Nanobody variants against 6-carboxy-5,6,7,8-tetrahydropterin synthase

Target, bacterial 6-carboxy-5,6,7,8-tetrahydropterin synthase: MLLVSKEFTFDAAHNLVKYHGKCEKLHGHTYKLVVTVAGEKDEEGMVIDFLELKRIVQEKVLNRLDHSYINEIIPQPSAENIAEWIWKQLETELHSERYFLYEIKVYETPTSYVTLKKNM

Starting nanobody: EVQLVESGGGVVQPGGSLRLSCAASGFTFSTRRMYWYRQAAGIERELIASISSGGYPDYVDSVKGRFTISRDNSENTMYLQMNSLRAEDTGLYYCAALEFLYGGEAYYYWGQGTLVTVSS

Structure prediction before any mutation:
Amino acid sequence: MLLVSKEFTFDAAHNLVKYHGKCEKLHGHTYKLVVTVAGEKDEEGMVIDFLELKRIVQEKVLNRLDHSYINEIIPQPSAENIAEWIWKQLETELHSERYFLYEIKVYETPTSYVTLKKNM
Amino acid sequence: EVQLVESGGGVVQPGGSLRLSCAASGFTFSTRRMYWYRQAAGIERELIASISSGGYPDYVDSVKGRFTISRDNSENTMYLQMNSLRAEDTGLYYCAALEFLYGGEAYYYWGQGTLVTVSS
């Protein structure tokens, strides 16, 4: 069984600091997302085309999360809850007779991350 | 200086339509997610729609199928087409932008709002 991974980044803000006025300051993060698909090669020797993996993650995850106020999407946006939300968006899209969503990692900082993996 | 100026509000009968505009300046509009919020009297501002820099819209359930968010990056303008208006849509409509800066800071910028009144 081969594991195929692609890394993504997105910026999101949370934990609103309220001001009176036209400008409100937020706590922003650059998150790293690692998506791992497990499966068998097709006739072209690929588990999944990296461009197809990129397209799916962009459409189902990054179009919603990147440059977002993430509390509007995930009310308690811990790295664990973000990982669970992402998994729900990707699980059925990254599934076929040959491959499935195996694992995601969500880094809140360069050194702190949550891993969510398929129960096997 | 970031400026967001809403226009197009007014008084309309139930079932009517309005088109709101948000003119933006003071930042790179084409790279930012943009938002429409509304605020009814005595209620917190609520997100109603957002649009990614690439033009991918997202809506809350109460406005899906009735409202259409769009953007014109060449004119630095975002729009909200509101159809089938209901009394519950009455409120002050704000555009907003989320900007990310180095060092983990992000800022939520607000316009002054444009009033929409749906009444017979």

All structures and binding outcomes here were predicted by computation, and none was measured.

Design 1 changed the binder's Arg32 to Gln in CDR1 and Tyr56 to Asn in CDR2 (numbered sequentially along the chain). In the predictions, the pair appeared neutral and was not kept. Neither residue at 32 held a lasting contact, and Asn56 lay against target Asn63 as the tyrosine had, suggesting that this contact did not need a ring.

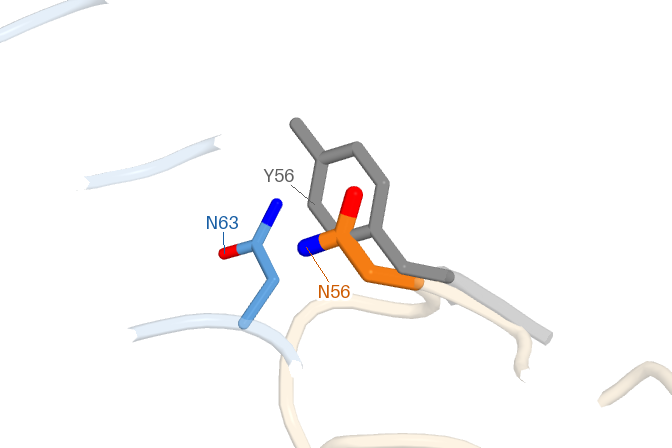
Tyr56 to Asn beside target Asn63, with the old side chain gray, the new one orange and target residues blue. In every panel, a dashed line is a polar contact in that particular model; the description keeps to bonds found in a majority of the models.

In design 2, Leu98 to His in CDR3, predicted recognition of the target was poorer than in the parent. Leucine had nestled against the target loop residues Ala13, Ser68 and Tyr69, whereas the histidine variant could not be placed reliably. A polar ring probably suited this spot less well than a branched hydrocarbon. Leu98 stayed.

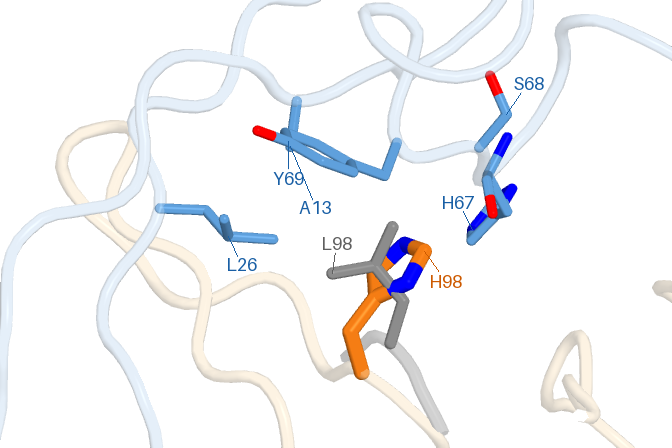
Leu98 to His, with target Ala13, Leu26 and His67 through Tyr69.

Design 3 changed Tyr108 to Val in CDR3, which would be expected to leave binding about the same. Valine kept the backbone hydrogen bond to target Glu24 and leaned on that residue instead of target Leu26 and Tyr69. Binder Tyr35 also lost its bond to the target His67 backbone. These shifts apparently cost little overall, and the edit was not kept.

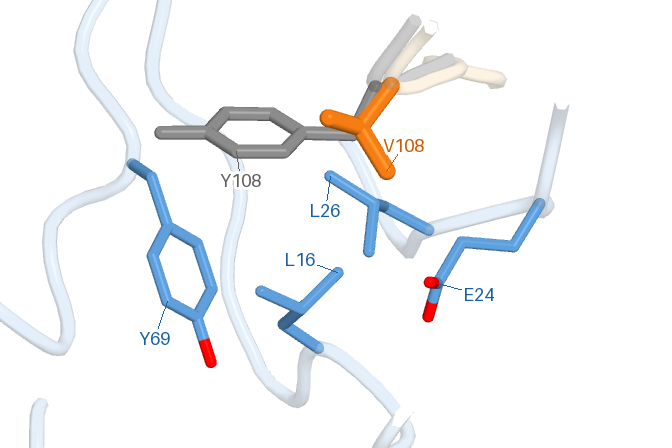
Tyr108 to Val, with target Leu16, Glu24, Leu26 and Tyr69.

Modelled binding after Ala106 to Pro in CDR3, design 4, was essentially unchanged. Proline has no amide hydrogen to donate, and the backbone bond to target Leu26 gave way to packing against target Ala13, Leu26, His27 and Gly28. That may have offset the losses, which included the backbone bond of binder Gly104 and the packing of binder Tyr107. The parent stood.

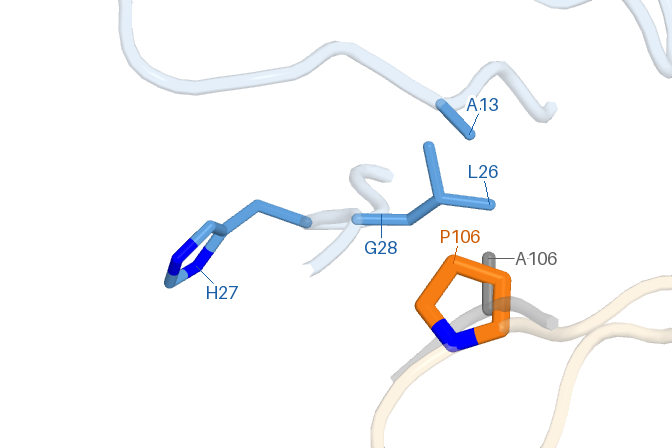
Ala106 to Pro, with target Ala13 and Leu26 through Gly28.

When introduced in design 5, Phe100 to Arg in CDR3 impaired predicted binding. The phenyl ring had rested on target Asp11, Ala12, Ala13 and His67, and with arginine no dependable complex emerged. Despite the nearby aspartate, this patch seemed to prefer a flat nonpolar face to a flexible positive side chain. The edit was dropped.

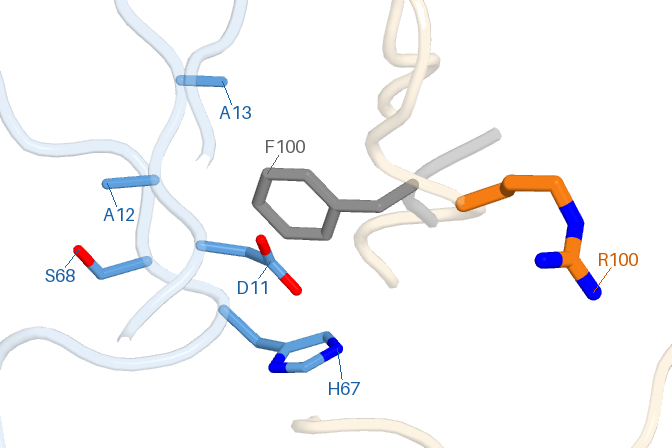
Phe100 to Arg, with target Asp11 through Ala13, His67 and Ser68.

Design 6, Tyr56 to Leu, appeared neutral in the computation and was set aside. Leucine took over the tyrosine's contact with Asn63 on a target helix. As with asparagine earlier, a quite different side chain seemed able to cover this spot.

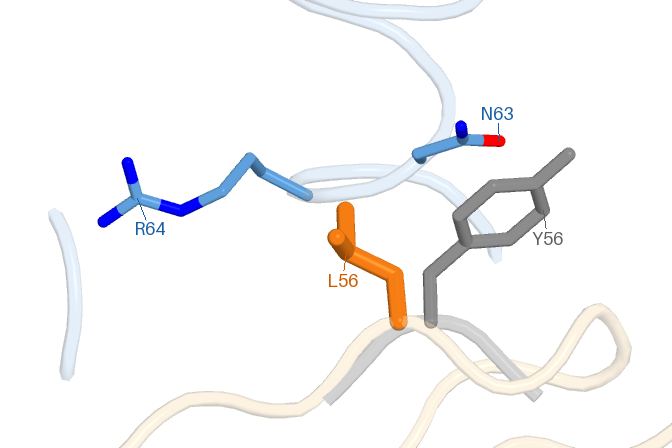
Tyr56 to Leu, with target Asn63 and Arg64.

In design 7, Gly104 to Arg in CDR3, computed recognition roughly equalled the parent's. The backbone bond to target Gly28 survived, and arginine added a hydrogen bond to target His29. The cost of ordering a long side chain may have cancelled that gain. Gly104 stayed.

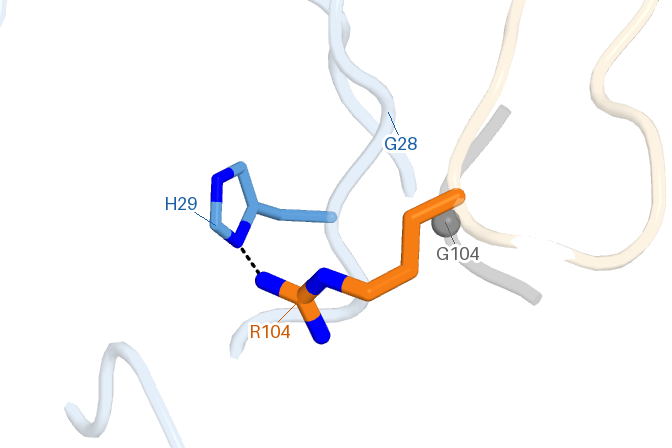
Gly104 to Arg, with target Gly28 and His29.

Design 8 combined Phe100 to Tyr with Tyr107 to Glu, both in CDR3. If made, these edits would be expected to compromise binding, and neither was kept. The parent's Phe100 had covered target Asp11 through Ala13 and His67, while its Tyr107 lay against target Cys23 and Lys25. The variant's placement was too uncertain to read contacts from, so the added hydroxyl, the new negative charge or both could have been responsible.

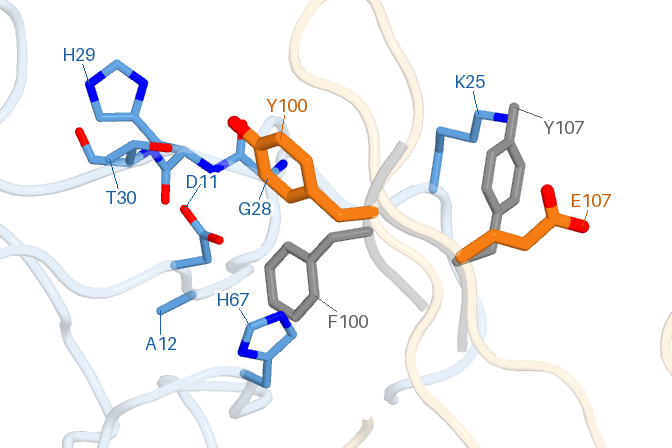
Phe100 to Tyr and Tyr107 to Glu, with target residues including Asp11, Ala12, Lys25 and His67.

Predicted binding after Tyr107 to Lys, design 9, was improved, and this became the parent. Lysine gave up the tyrosine's packing against target Cys23 and Lys25 and found no stable partner. Binder Glu105 and Tyr109 also stopped packing against target Lys25 and Cys23, respectively, and binder Tyr108 lost its backbone bond to target Glu24. The contact changes were all losses and did not explain the gain.

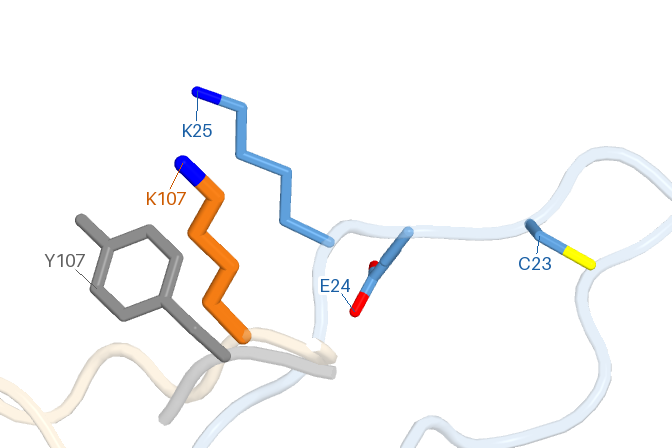
Tyr107 to Lys, with target Cys23, Glu24 and Lys25.

When introduced into the new parent as design 10, Leu98 to His severely impaired modelled binding and was discarded. Leucine's fit against target Ala13, Ser68 and Tyr69 again gave way to an unreliable complex, strengthening the inference that this site tolerated a polar ring poorly.

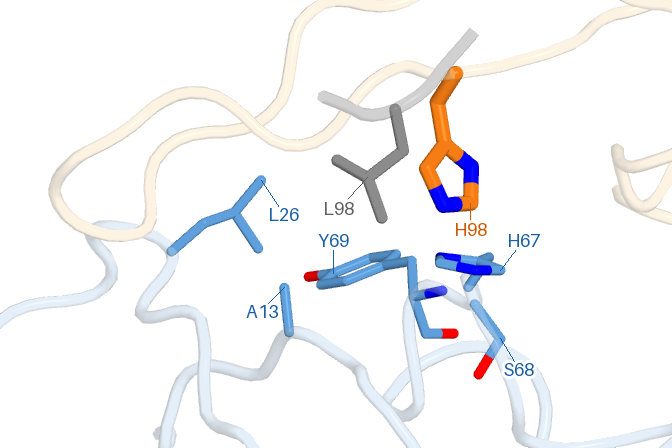
Leu98 to His, with target Ala13, Leu26, His67, Ser68 and Tyr69.

Design 11, Leu98 to Met, appeared to weaken binding in the predictions. Methionine still met target Ala13 and Tyr69 but exchanged Ser68 for Leu26. Binder Glu105 regained its packing against target Lys25, while binder Tyr108 came away from target Tyr69. Hydrophobicity alone seemed insufficient, and leucine's branched shape probably mattered too. Leucine was retained.

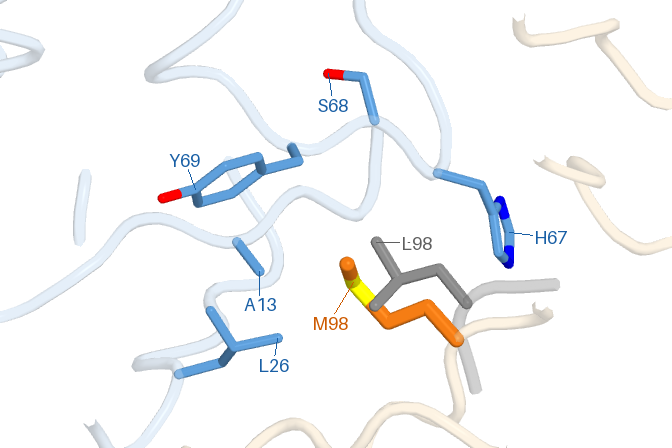
Leu98 to Met, with target Ala13, Leu26 and His67 through Tyr69.

In design 12, Glu105 to His with Ala106 to Pro in CDR3, predicted recognition was poorer than in the parent. Glutamate had grazed target Lys25, Leu26 and Gly28, and histidine made no persistent contact. Proline again traded its position's backbone bond for packing against target Ala13 and Leu26 through Gly28. Binder Leu98 lost target Ala13, and binder Phe100 and Gly104 lost their packing and backbone bond, respectively, with target Gly28. The loop may have sat less snugly, but proline alone had been tested only in an earlier parent, so neither edit could be singled out. Both were dropped.

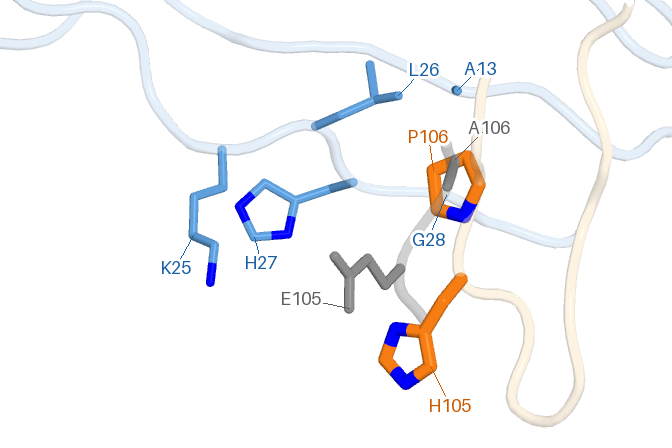
Glu105 to His and Ala106 to Pro, with target Ala13 and Lys25 through Gly28.

Design 13 changed Tyr35 to Phe in CDR1, which would be expected to improve binding. It was carried forward alongside Lys107. Removing the hydroxyl ended hydrogen bonding to the backbone of target His67 and Tyr69, leaving a ring that only brushed target His67 and Ser68. Those contacts did not account for the gain, although a partly buried hydroxyl can cost more in lost water contacts than its bonds repay.

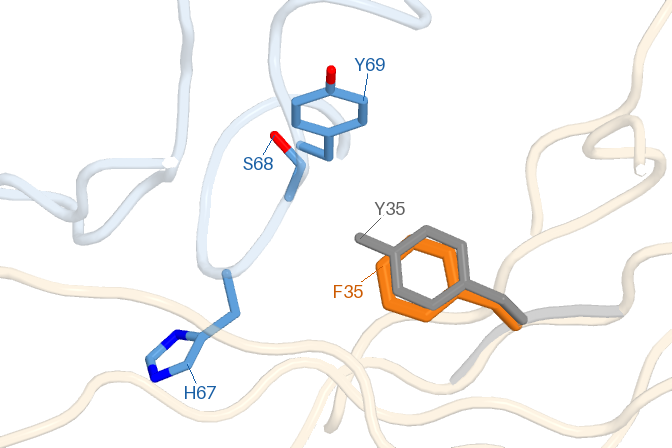
Tyr35 to Phe, with target His67, Ser68 and Tyr69.

Computed binding after Ala106 to His, design 14, was greatly reduced. Alanine had both touched target Leu26 and bonded to its backbone, while the histidine variant had no trustworthy placement. Since proline alone had been tolerated, the close approach of the backbones probably left room only for a compact residue. Ala106 stayed.

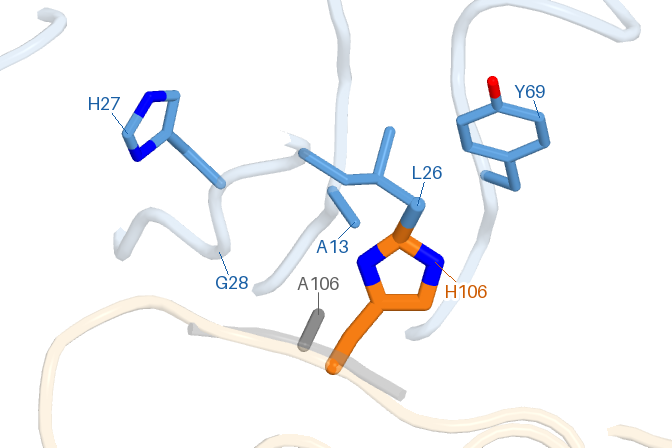
Ala106 to His, with target Ala13, Leu26 through Gly28 and Tyr69.

When introduced in design 15, Arg33 to Tyr in CDR1 sharply impaired predicted binding and was rejected. Arginine had hydrogen bonded to the backbone of target Asn63, Arg64 and Asp66 while lying along target Arg64, His67 and Ser68. No convincing complex was obtained with tyrosine. Carbonyls exposed where a helix ends suit a positive group with several hydrogen bond donors, a role tyrosine probably could not fill.

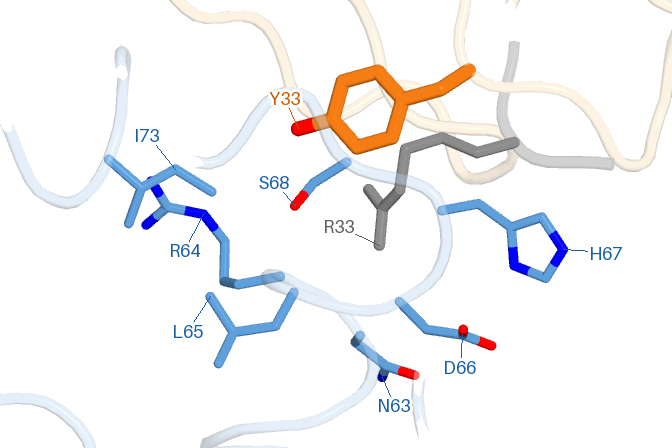
Arg33 to Tyr, with target Asn63 through Ser68 and Ile73.

Design 16 paired Tyr56 to Phe with Tyr108 to Trp. Together they appeared to boost modelled binding, and both entered the parent. Phe56 preserved the contact with target Asn63. Where Tyr108 had by now packed only against target Tyr69, tryptophan also reached target Leu26, and binder Phe35 settled against target Ser68. Broader nonpolar coverage was a plausible reason, but neither edit was tested alone.

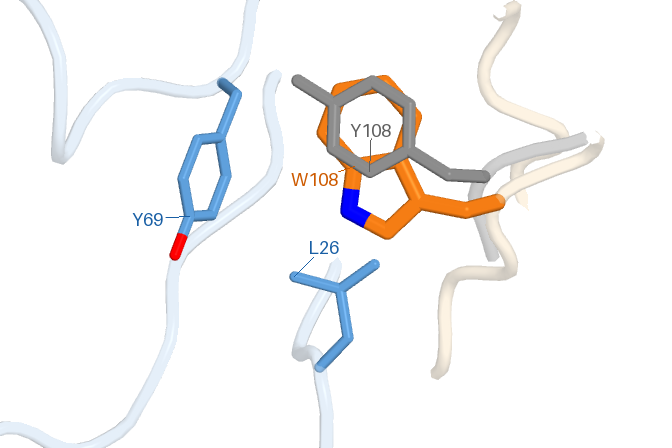
Tyr108 to Trp, with target Leu26 and Tyr69.

In design 17, Thr31 to Asn in CDR1, predicted recognition was about level with the parent's. Either side chain merely skimmed target His67, consistent with a peripheral position, and the edit was not kept.

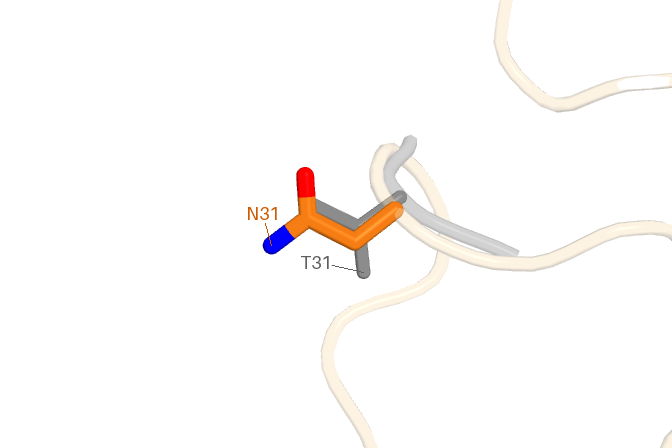
Thr31 to Asn, with no target residue near enough to be drawn.

Design 16 ranked best overall, carrying Tyr35 to Phe, Tyr56 to Phe, Tyr107 to Lys and Tyr108 to Trp. Its predicted binding was far better than the starting nanobody's, and its interface was modelled with confidence.

Final sequence: EVQLVESGGGVVQPGGSLRLSCAASGFTFSTRRMFWYRQAAGIERELIASISSGGFPDYVDSVKGRFTISRDNSENTMYLQMNSLRAEDTGLYYCAALEFLYGGEAKWYWGQGTLVTVSS

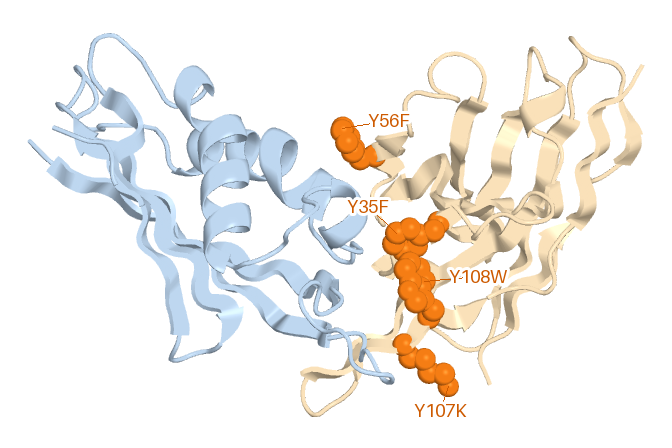
The whole final complex, with the target pale blue, the binder pale orange and side chains that differ from the start as orange spheres.

Against this target, the predictions favored a binder anchored by Arg33 bonding to the backbone at the target's helix end, a branched Leu98 against target Ala13 and Tyr69, and a nonpolar Phe100 ring over target Asp11 through Ala13 and His67. They also favored a compact residue at binder position 106. In the best design, Ala106 and Gly104 paired with the backbone of target Leu26 and Gly28, and binder Glu105 formed a salt bridge with target Lys25.

Around that core, the predictions preferred phenylalanine at binder position 35 and lysine at 107 over tyrosine, along with Phe56 and Trp108 as a pair. Positions 31, 32, 56 and 104 tolerated the replacements tried. The edits to avoid, on this computed evidence, were tyrosine at 33, histidine or methionine at 98, arginine at 100 and histidine at 106, as well as the combinations of Tyr100 with Glu107 and His105 with Pro106.